# Editing a nanobody against an SH3 domain-containing protein

The site on this target, an SH3 domain-containing protein from unclassified Anaerolineae, posed a mixed chemical problem. Two arginines shared a strand with exposed backbone groups, flanked by acidic loops and hydrophobic patches, so a binder had to accommodate both charges while burying nonpolar surface. All structures and binding outcomes here were computed, not measured.

Target sequence: MSRTSSTPQVEITPTSTMGPELPPSPTPPELPEQDFDHGQLVTVFGTGGDGLRLRNAPDLDAAIGFLGLENEVFRVIDGPIDSDGYIWWYLVNPYEGSKSGWAVANYLRSADAP

Starting nanobody (VHH): EVQLVESGGGLVQPGGSLRLSCAASGFTFSSYDMAWFRQAPGKEREFVAESKASGSTNYGASVVGRFTMSRDDSKNTVYLQMNSLRAEDTAVYYCAATSPRRAVLGFEYWGQGTLVTVSS

Predicted complex (target, then binder):
Amino acid sequence: MSRTSSTPQVEITPTSTMGPELPPSPTPPELPEQDFDHGQLVTVFGTGGDGLRLRNAPDLDAAIGFLGLENEVFRVIDGPIDSDGYIWWYLVNPYEGSKSGWAVANYLRSADAP
Amino acid sequence: EVQLVESGGGLVQPGGSLRLSCAASGFTFSSYDMAWFRQAPGKEREFVAESKASGSTNYGASVVGRFTMSRDDSKNTVYLQMNSLRAEDTAVYYCAATSPRRAVLGFEYWGQGTLVTVSS
Repeated sequence: MSRTSSTPQVEITPTSTMGPELPPSPTPPELPEQDFDHGQLVTVFGTGGDGLRLRNAPDLDAAIGFLGLENEVFRVIDGPIDSDGYIWWYLVNPYEGSKSGWAVANYLRSADAP
Repeated sequence: EVQLVESGGGLVQPGGSLRLSCAASGFTFSSYDMAWFRQAPGKEREFVAESKASGSTNYGASVVGRFTMSRDDSKNTVYLQMNSLRAEDTAVYYCAATSPRRAVLGFEYWGQGTLVTVSS
């Protein structure tokens, strides 16, 4: 009987075991359930300090209405809309209505106490 | 190294006009979204205008109809023409740039700013 050698998977030498990792663009946070209610408060979270665009329409080409800061609070007024690979919510600052726009859910968290 | 250098700020009377410039280097200018923001003393940074690499331009509500943003890809420069200036337009004006693939977040690169003072 000839020697039957399973083709051993040649172990690929680990590449870049010591190499520095290039930082990618900010990764969206892993989503807990992003099921917001109309009228609820949310905060901007996880932007790394760059803030979150609030836009005049729920798409990536729409005009910026406002640039929301990390930890800024907004009220959910409308949505969700599925567009451009994101889920969008319409947000309005509860004290200044001009601070408003459509934002992606990835960088929003409920402002309610857990 | 990315650099954004604003110029053209100064003192102007209410109702007057001023044109700002922002010279850019260190990236493929025609592929980036460019924007103007402003910050008045004691206030949060405010969106003024954006010129997207795709060719569209949009404005903040407080300046629409008075300010016009343009870009000249051959000079790697964006401009902000400010007309009908008001005291509330007094601020440091910043040029900003970002890759379109970061379109949900704020801007990657910022200039040092140029001061516009509208004296009443």

Numbering runs sequentially along each chain, without an antibody numbering scheme. In the starting model, the binder's CDR3 loop lay along target G51, R53 and R55, CDR2 approached the same arginines, and the framework covered target I64 and L67. Each trial edited the incumbent, the best binder so far.

## Trial 1

K52Y/S56K/A103L/E108K was predicted to improve binding. In CDR2, K52 had placed a positive charge near target R53 and R55, whereas Y52 hydrogen-bonded to R55 and the target's L60 backbone. Exchanging repulsion for hydrogen bonds plausibly helped, although no edit was isolated. K56 and K108 gained contacts with target D61 and P24, respectively, and CDR3 residue L103 retained the backbone hydrogen bonds to both arginines. This variant became the incumbent.

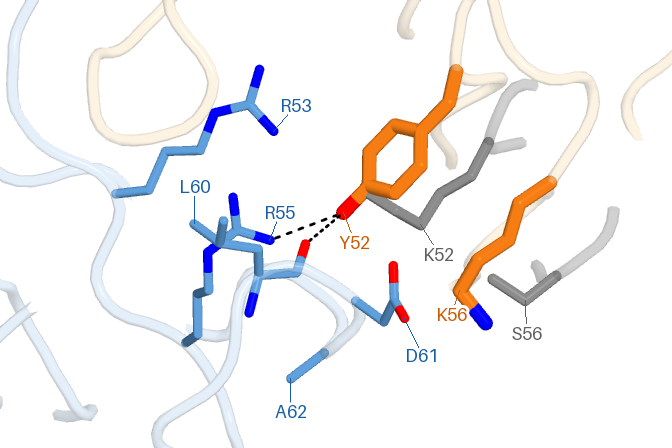
K52Y/S56K near target R53, R55, L60 and D61, with old side chains gray, new ones orange and target residues blue. The close-ups each come from a single predicted structure, whose polar contacts are dashed; a bond that most other predictions lack is treated as absent in the text.

## Trial 2

V104L/L105H/G106A/F107A came out far behind in the prediction. These CDR3 residues had hydrogen-bonded through their backbone to target G51 and R53, with L105 resting on target T47 and Y107, and F107 on R53 and I64. The variant had no reliable binding mode, possibly because a polar histidine and a short alanine could not replace that nonpolar packing.

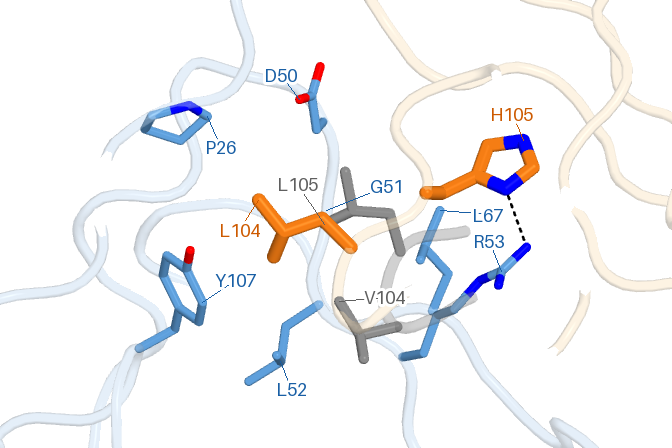
V104L/L105H near target G51, R53 and Y107.

## Trial 3

S31D/T57I/T98A/V104S was a better predicted binder and was carried forward. S104 kept the backbone pairing with target R53 and the contact with target V104, but lost valine's packing against target Y86 and Y107. D31 in CDR1 and I57 in CDR2 made no lasting contact, and A98 in CDR3 only grazed R53. The contacts did not explain the gain.

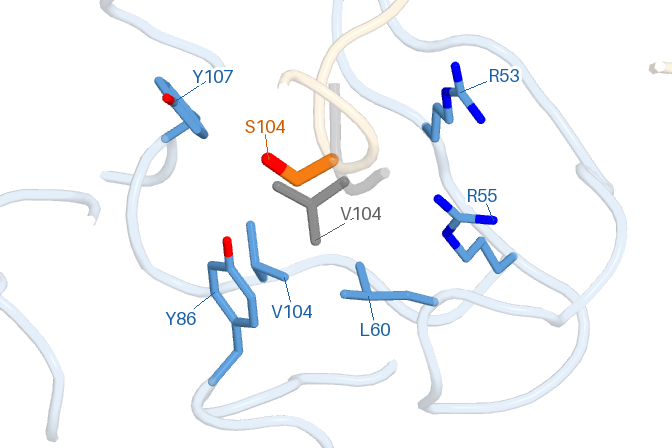
V104S near target R53, Y86, V104 and Y107.

## Trial 4

Y52S/K56Y/S104T/L105V was predicted to impair binding severely, and no dependable complex emerged. Serine was probably too short to reproduce Y52's hydrogen bonds to target R55 and L60, and valine offered less reach toward target T47 and Y107. The lysine beside target D61 was also gone. Bulk at binder position 104 was an unlikely cause, since the similarly sized valine had fitted earlier.

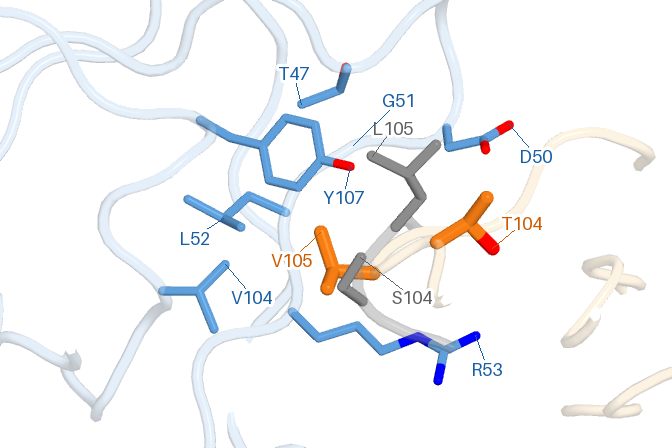
L105V/S104T near target T47, R53, V104 and Y107.

## Trial 5

Y52Q/R101Y/F107W/K108R was expected to hurt substantially. The binder shifted, and Q52 merely brushed target R55 and L60, where tyrosine had formed hydrogen bonds. W107 added packing on target L67 but lost the backbone bond to target D50, while Y101 made no stable contact. R108 gained a salt bridge to D50, yet the new contacts evidently did not offset the losses.

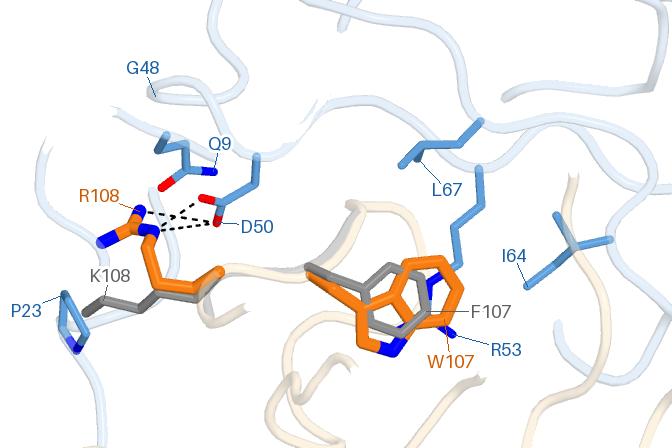
F107W/K108R near target D50, R53, I64 and L67, with the old binder superposed on the new pose.

## Trial 6

A98S/S99R/L105Y/G106P, all in CDR3, gave a much poorer predicted binder that could not be placed reliably. Positions 98 and 99 had been peripheral, but L105 had packed on target T47 and Y107, and G106 had paired with the target's G51 backbone. Proline lacks an amide hydrogen and restricts backbone angles, so it may have disrupted that pairing.

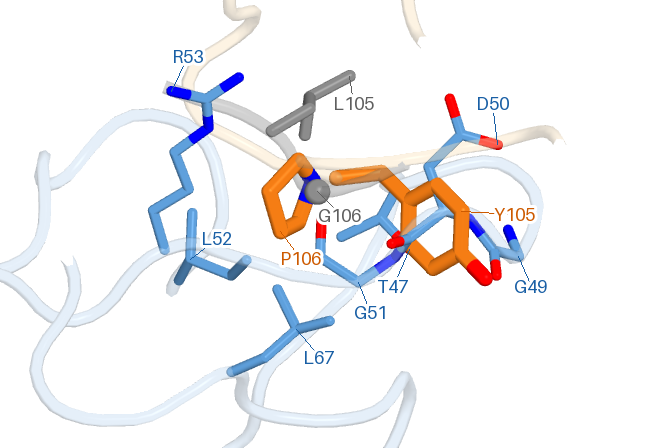
L105Y/G106P near target T47, G51 and R53, superposed on the incumbent's pose.

## Trial 7

D33N/P100V was predicted to boost binding and became the incumbent. CDR1 residue N33 gave up aspartate's salt bridge with target R53, and CDR3 position 100 had no sustained contact before or after. The contacts did not account for the improvement, but the salt bridge appeared dispensable.

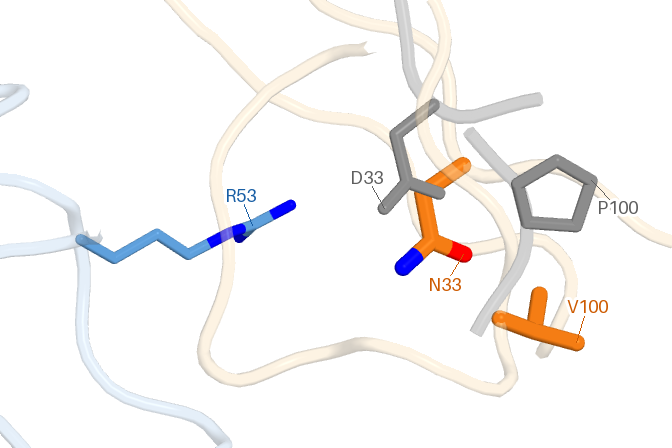
D33N/P100V with target R53.

## Trial 8

S30H/L105F/F107W/K108R fell far behind in the prediction, with no credible docking. CDR1 position 30 had been out of contact. The last two edits had still allowed a complex in trial 5, albeit in another background, suggesting that phenylalanine fitted poorly where L105 met target T47 and Y107.

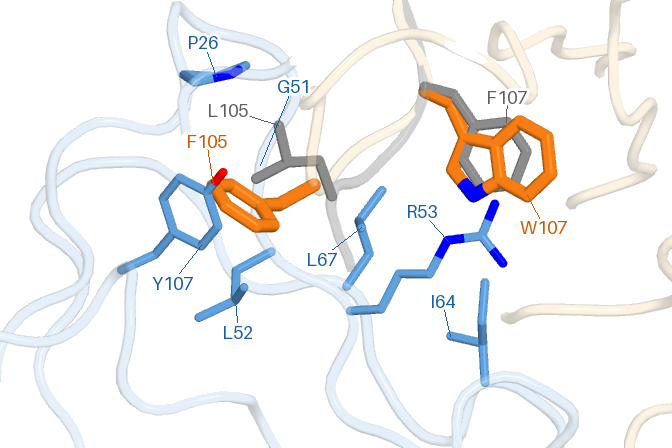
L105F/F107W near target R53, I64 and Y107, superposed on the incumbent's pose.

## Trial 9

Y59L/S104R was predicted to diminish binding sharply and left the binding mode unresolved. Y59 in CDR2 had only skimmed target A63, whereas S104 had lain against target V104 and paired with R53. A long, positive arginine probably suited this close approach to the arginine-bearing strand poorly.

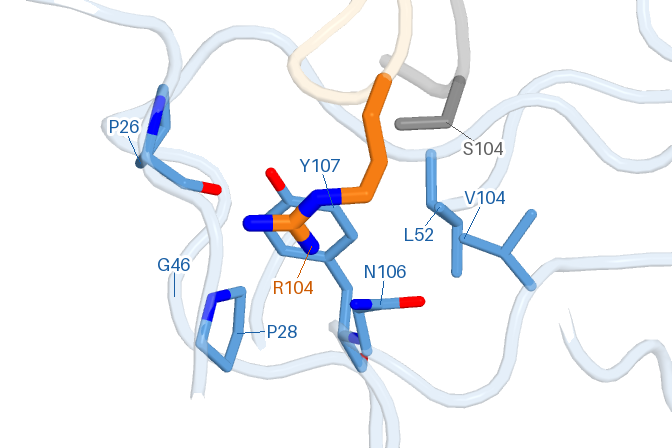
S104R near target L52, V104 and Y107, superposed on the incumbent's pose.

## Trial 10

S30T/K56E/R101F/F107D was expected to hurt badly, and the model found no convincing arrangement. Binder positions 30 and 101 had lacked stable contacts. The other edits put negative charges beside target D61 and D50 and removed F107's ring from target R53 and I64. Repulsion and lost packing were both plausible causes.

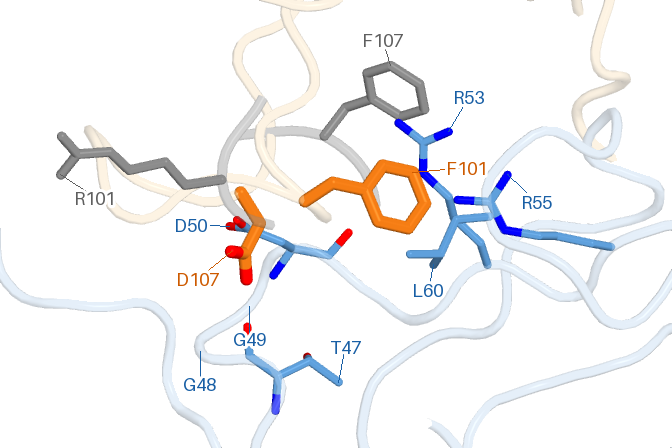
F107D/R101F near target D50, R53 and R55, superposed on the incumbent's pose.

## Trial 11

With S30N/G106E, the design became a far poorer predicted binder, lacking a reliable pose. Because S30 had been away from the interface, G106E was the likelier cause. It introduced bulk and negative charge where glycine had paired with target G51, next to the acidic D50.

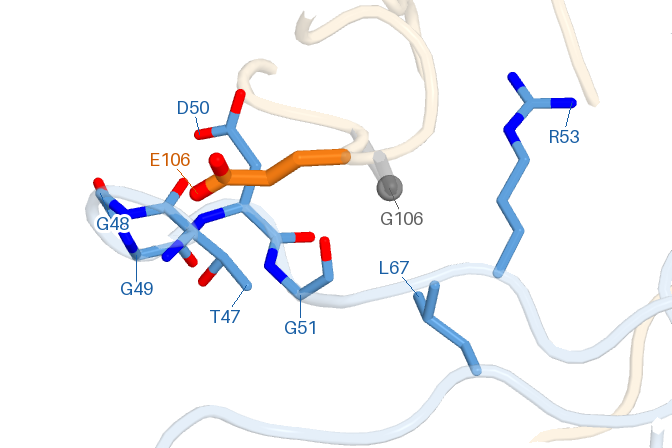
G106E near target D50, G51 and R53, superposed on the incumbent's pose.

## Trial 12

D31Y/K56N/N58Q/A98V was predicted to impair binding greatly. The binder moved, and N56 retained only a marginal contact with target D61. Q58 preserved asparagine's hydrogen bond to the D61 backbone and its packing on target A63, while Y31 and V98 just grazed target P20 and R53, respectively. Losing the lysine near D61 may have contributed, but these modest changes did not fully explain the drop.

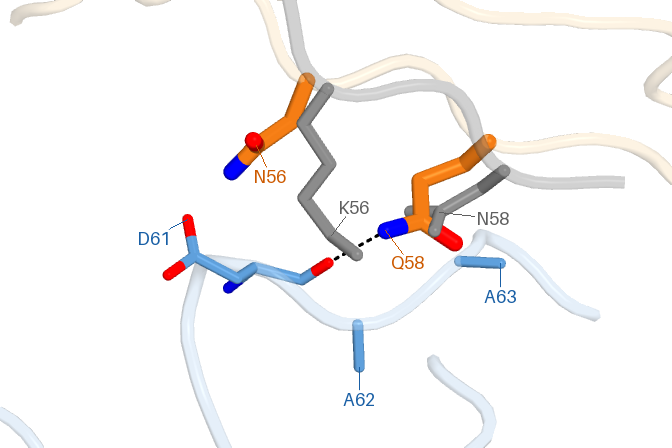
N58Q/K56N near target D61, A62 and A63.

## Trial 13

G106A/F107W came out far behind in the prediction and yielded no trustworthy complex. Both edits enlarged residues that had paired with the backbone of target D50 and G51. Since W107 had docked in trial 5, even a methyl group at position 106 may have been too much, although neither edit was tested alone.

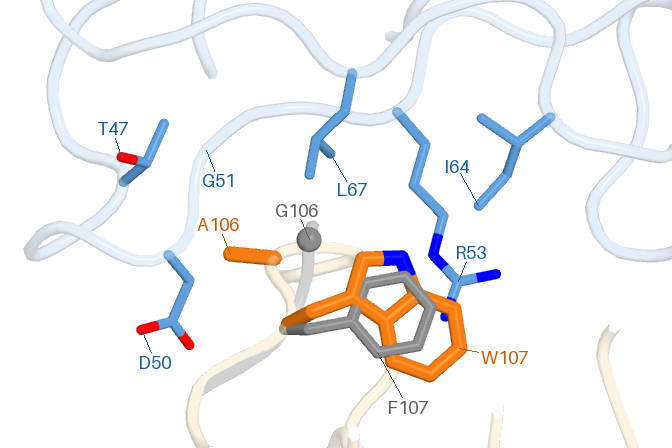
F107W/G106A near target D50, G51, R53 and I64, superposed on the incumbent's pose.

## Trial 14

S30K/K56T/R102Q/S104Y was predicted to diminish binding heavily, leaving its placement uncertain. R102 in CDR3 had packed on target S25, hydrogen-bonded to the T47 backbone and formed a salt bridge with D50, which neutral glutamine could not replicate. The lysine at target D61 was also removed, and tyrosine may have crowded target V104. Binder position 30 had made no steady contact.

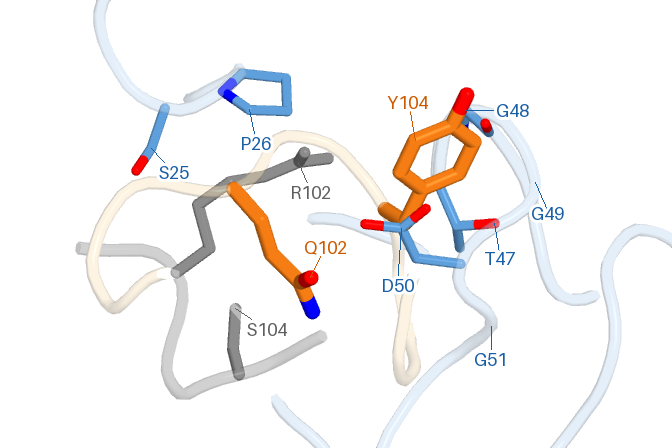
S104Y/R102Q near target S25, T47 and D50, superposed on the incumbent's pose.

## Trial 15

E50R/L105V/F107N/K108Y produced a much poorer predicted binder with no well-defined pose. The charge reversal in CDR2 replaced a salt bridge to target R53 with likely repulsion. The other edits shrank both hydrophobic CDR3 side chains and removed the lysine beside target D50, so no single cause could be assigned.

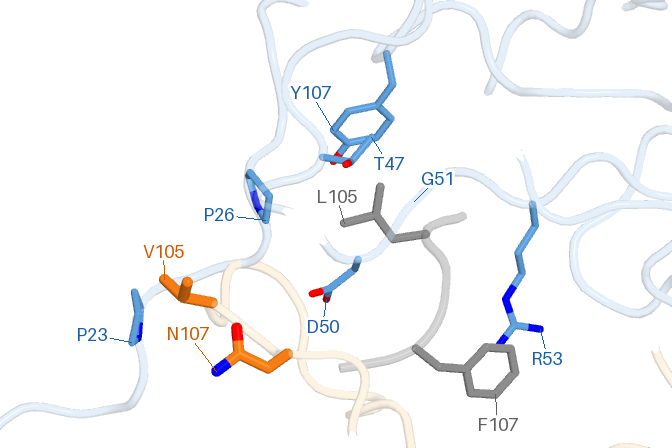
L105V/F107N near target T47, R53 and Y107, superposed on the incumbent's pose.

## Trial 16

T28Q/D31N/Y52F/F107I was expected to hurt considerably, and no reliable complex formed. The CDR1 positions had been out of contact. F52 lacked the hydroxyl for hydrogen bonding to target R55 and L60, and I107 lacked the aromatic face that had lain against target R53 and I64. Either loss could have been responsible.

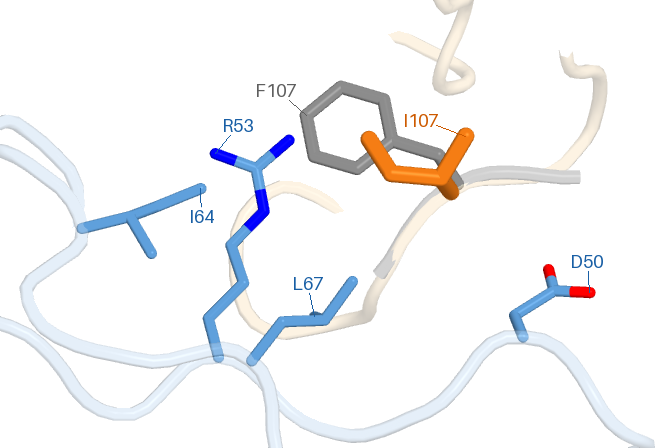
F107I near target D50, R53 and I64, superposed on the incumbent's pose.

## The best design and what the target favors

The best design combined the edits of trials 1, 3 and 7. It was a far better predicted binder than the start, with a confidently modelled interface.

Final sequence: EVQLVESGGGLVQPGGSLRLSCAASGFTFSDYNMAWFRQAPGKEREFVAESYASGKINYGASVVGRFTMSRDDSKNTVYLQMNSLRAEDTAVYYCAAASVRRLSLGFKYWGQGTLVTVSS

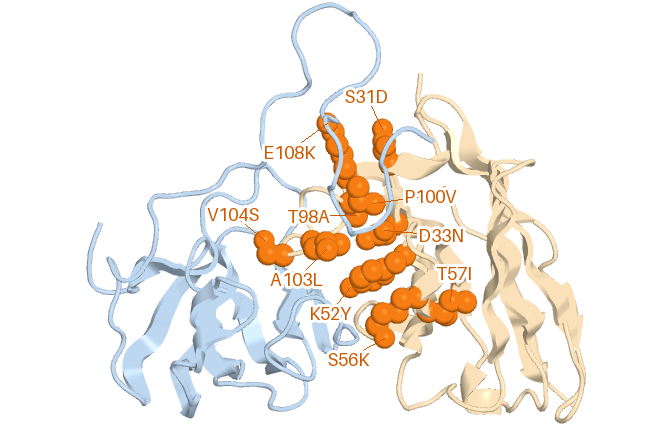
The final complex, with the target pale blue, the binder pale orange and side chains that differ from the start as orange spheres.

Because edits were always combined, the preferences at single positions remain inferences. The predictions favored a CDR3 whose residues 103–107 hydrogen-bond through their backbone to target D50, G51, R53 and R55. That stretch fared best with a small serine at 104, leucine at 105 against target T47 and Y107, glycine at 106, and phenylalanine at 107 against target R53 and I64. Binder framework residues F37, F47 and W110 covered target L67 and I64, and E44 paired with target K99, though none was varied.

Around this core, the predictions favored complementary polar groups: binder E50 at target R53, the Y52 hydroxyl at R55 and L60, K56 and N58 at D61, and R102 and K108 at D50. They argued against like charges facing these target residues, long or aromatic side chains at 104, any side chain at 106, and replacing Y52, L105 or F107, even conservatively.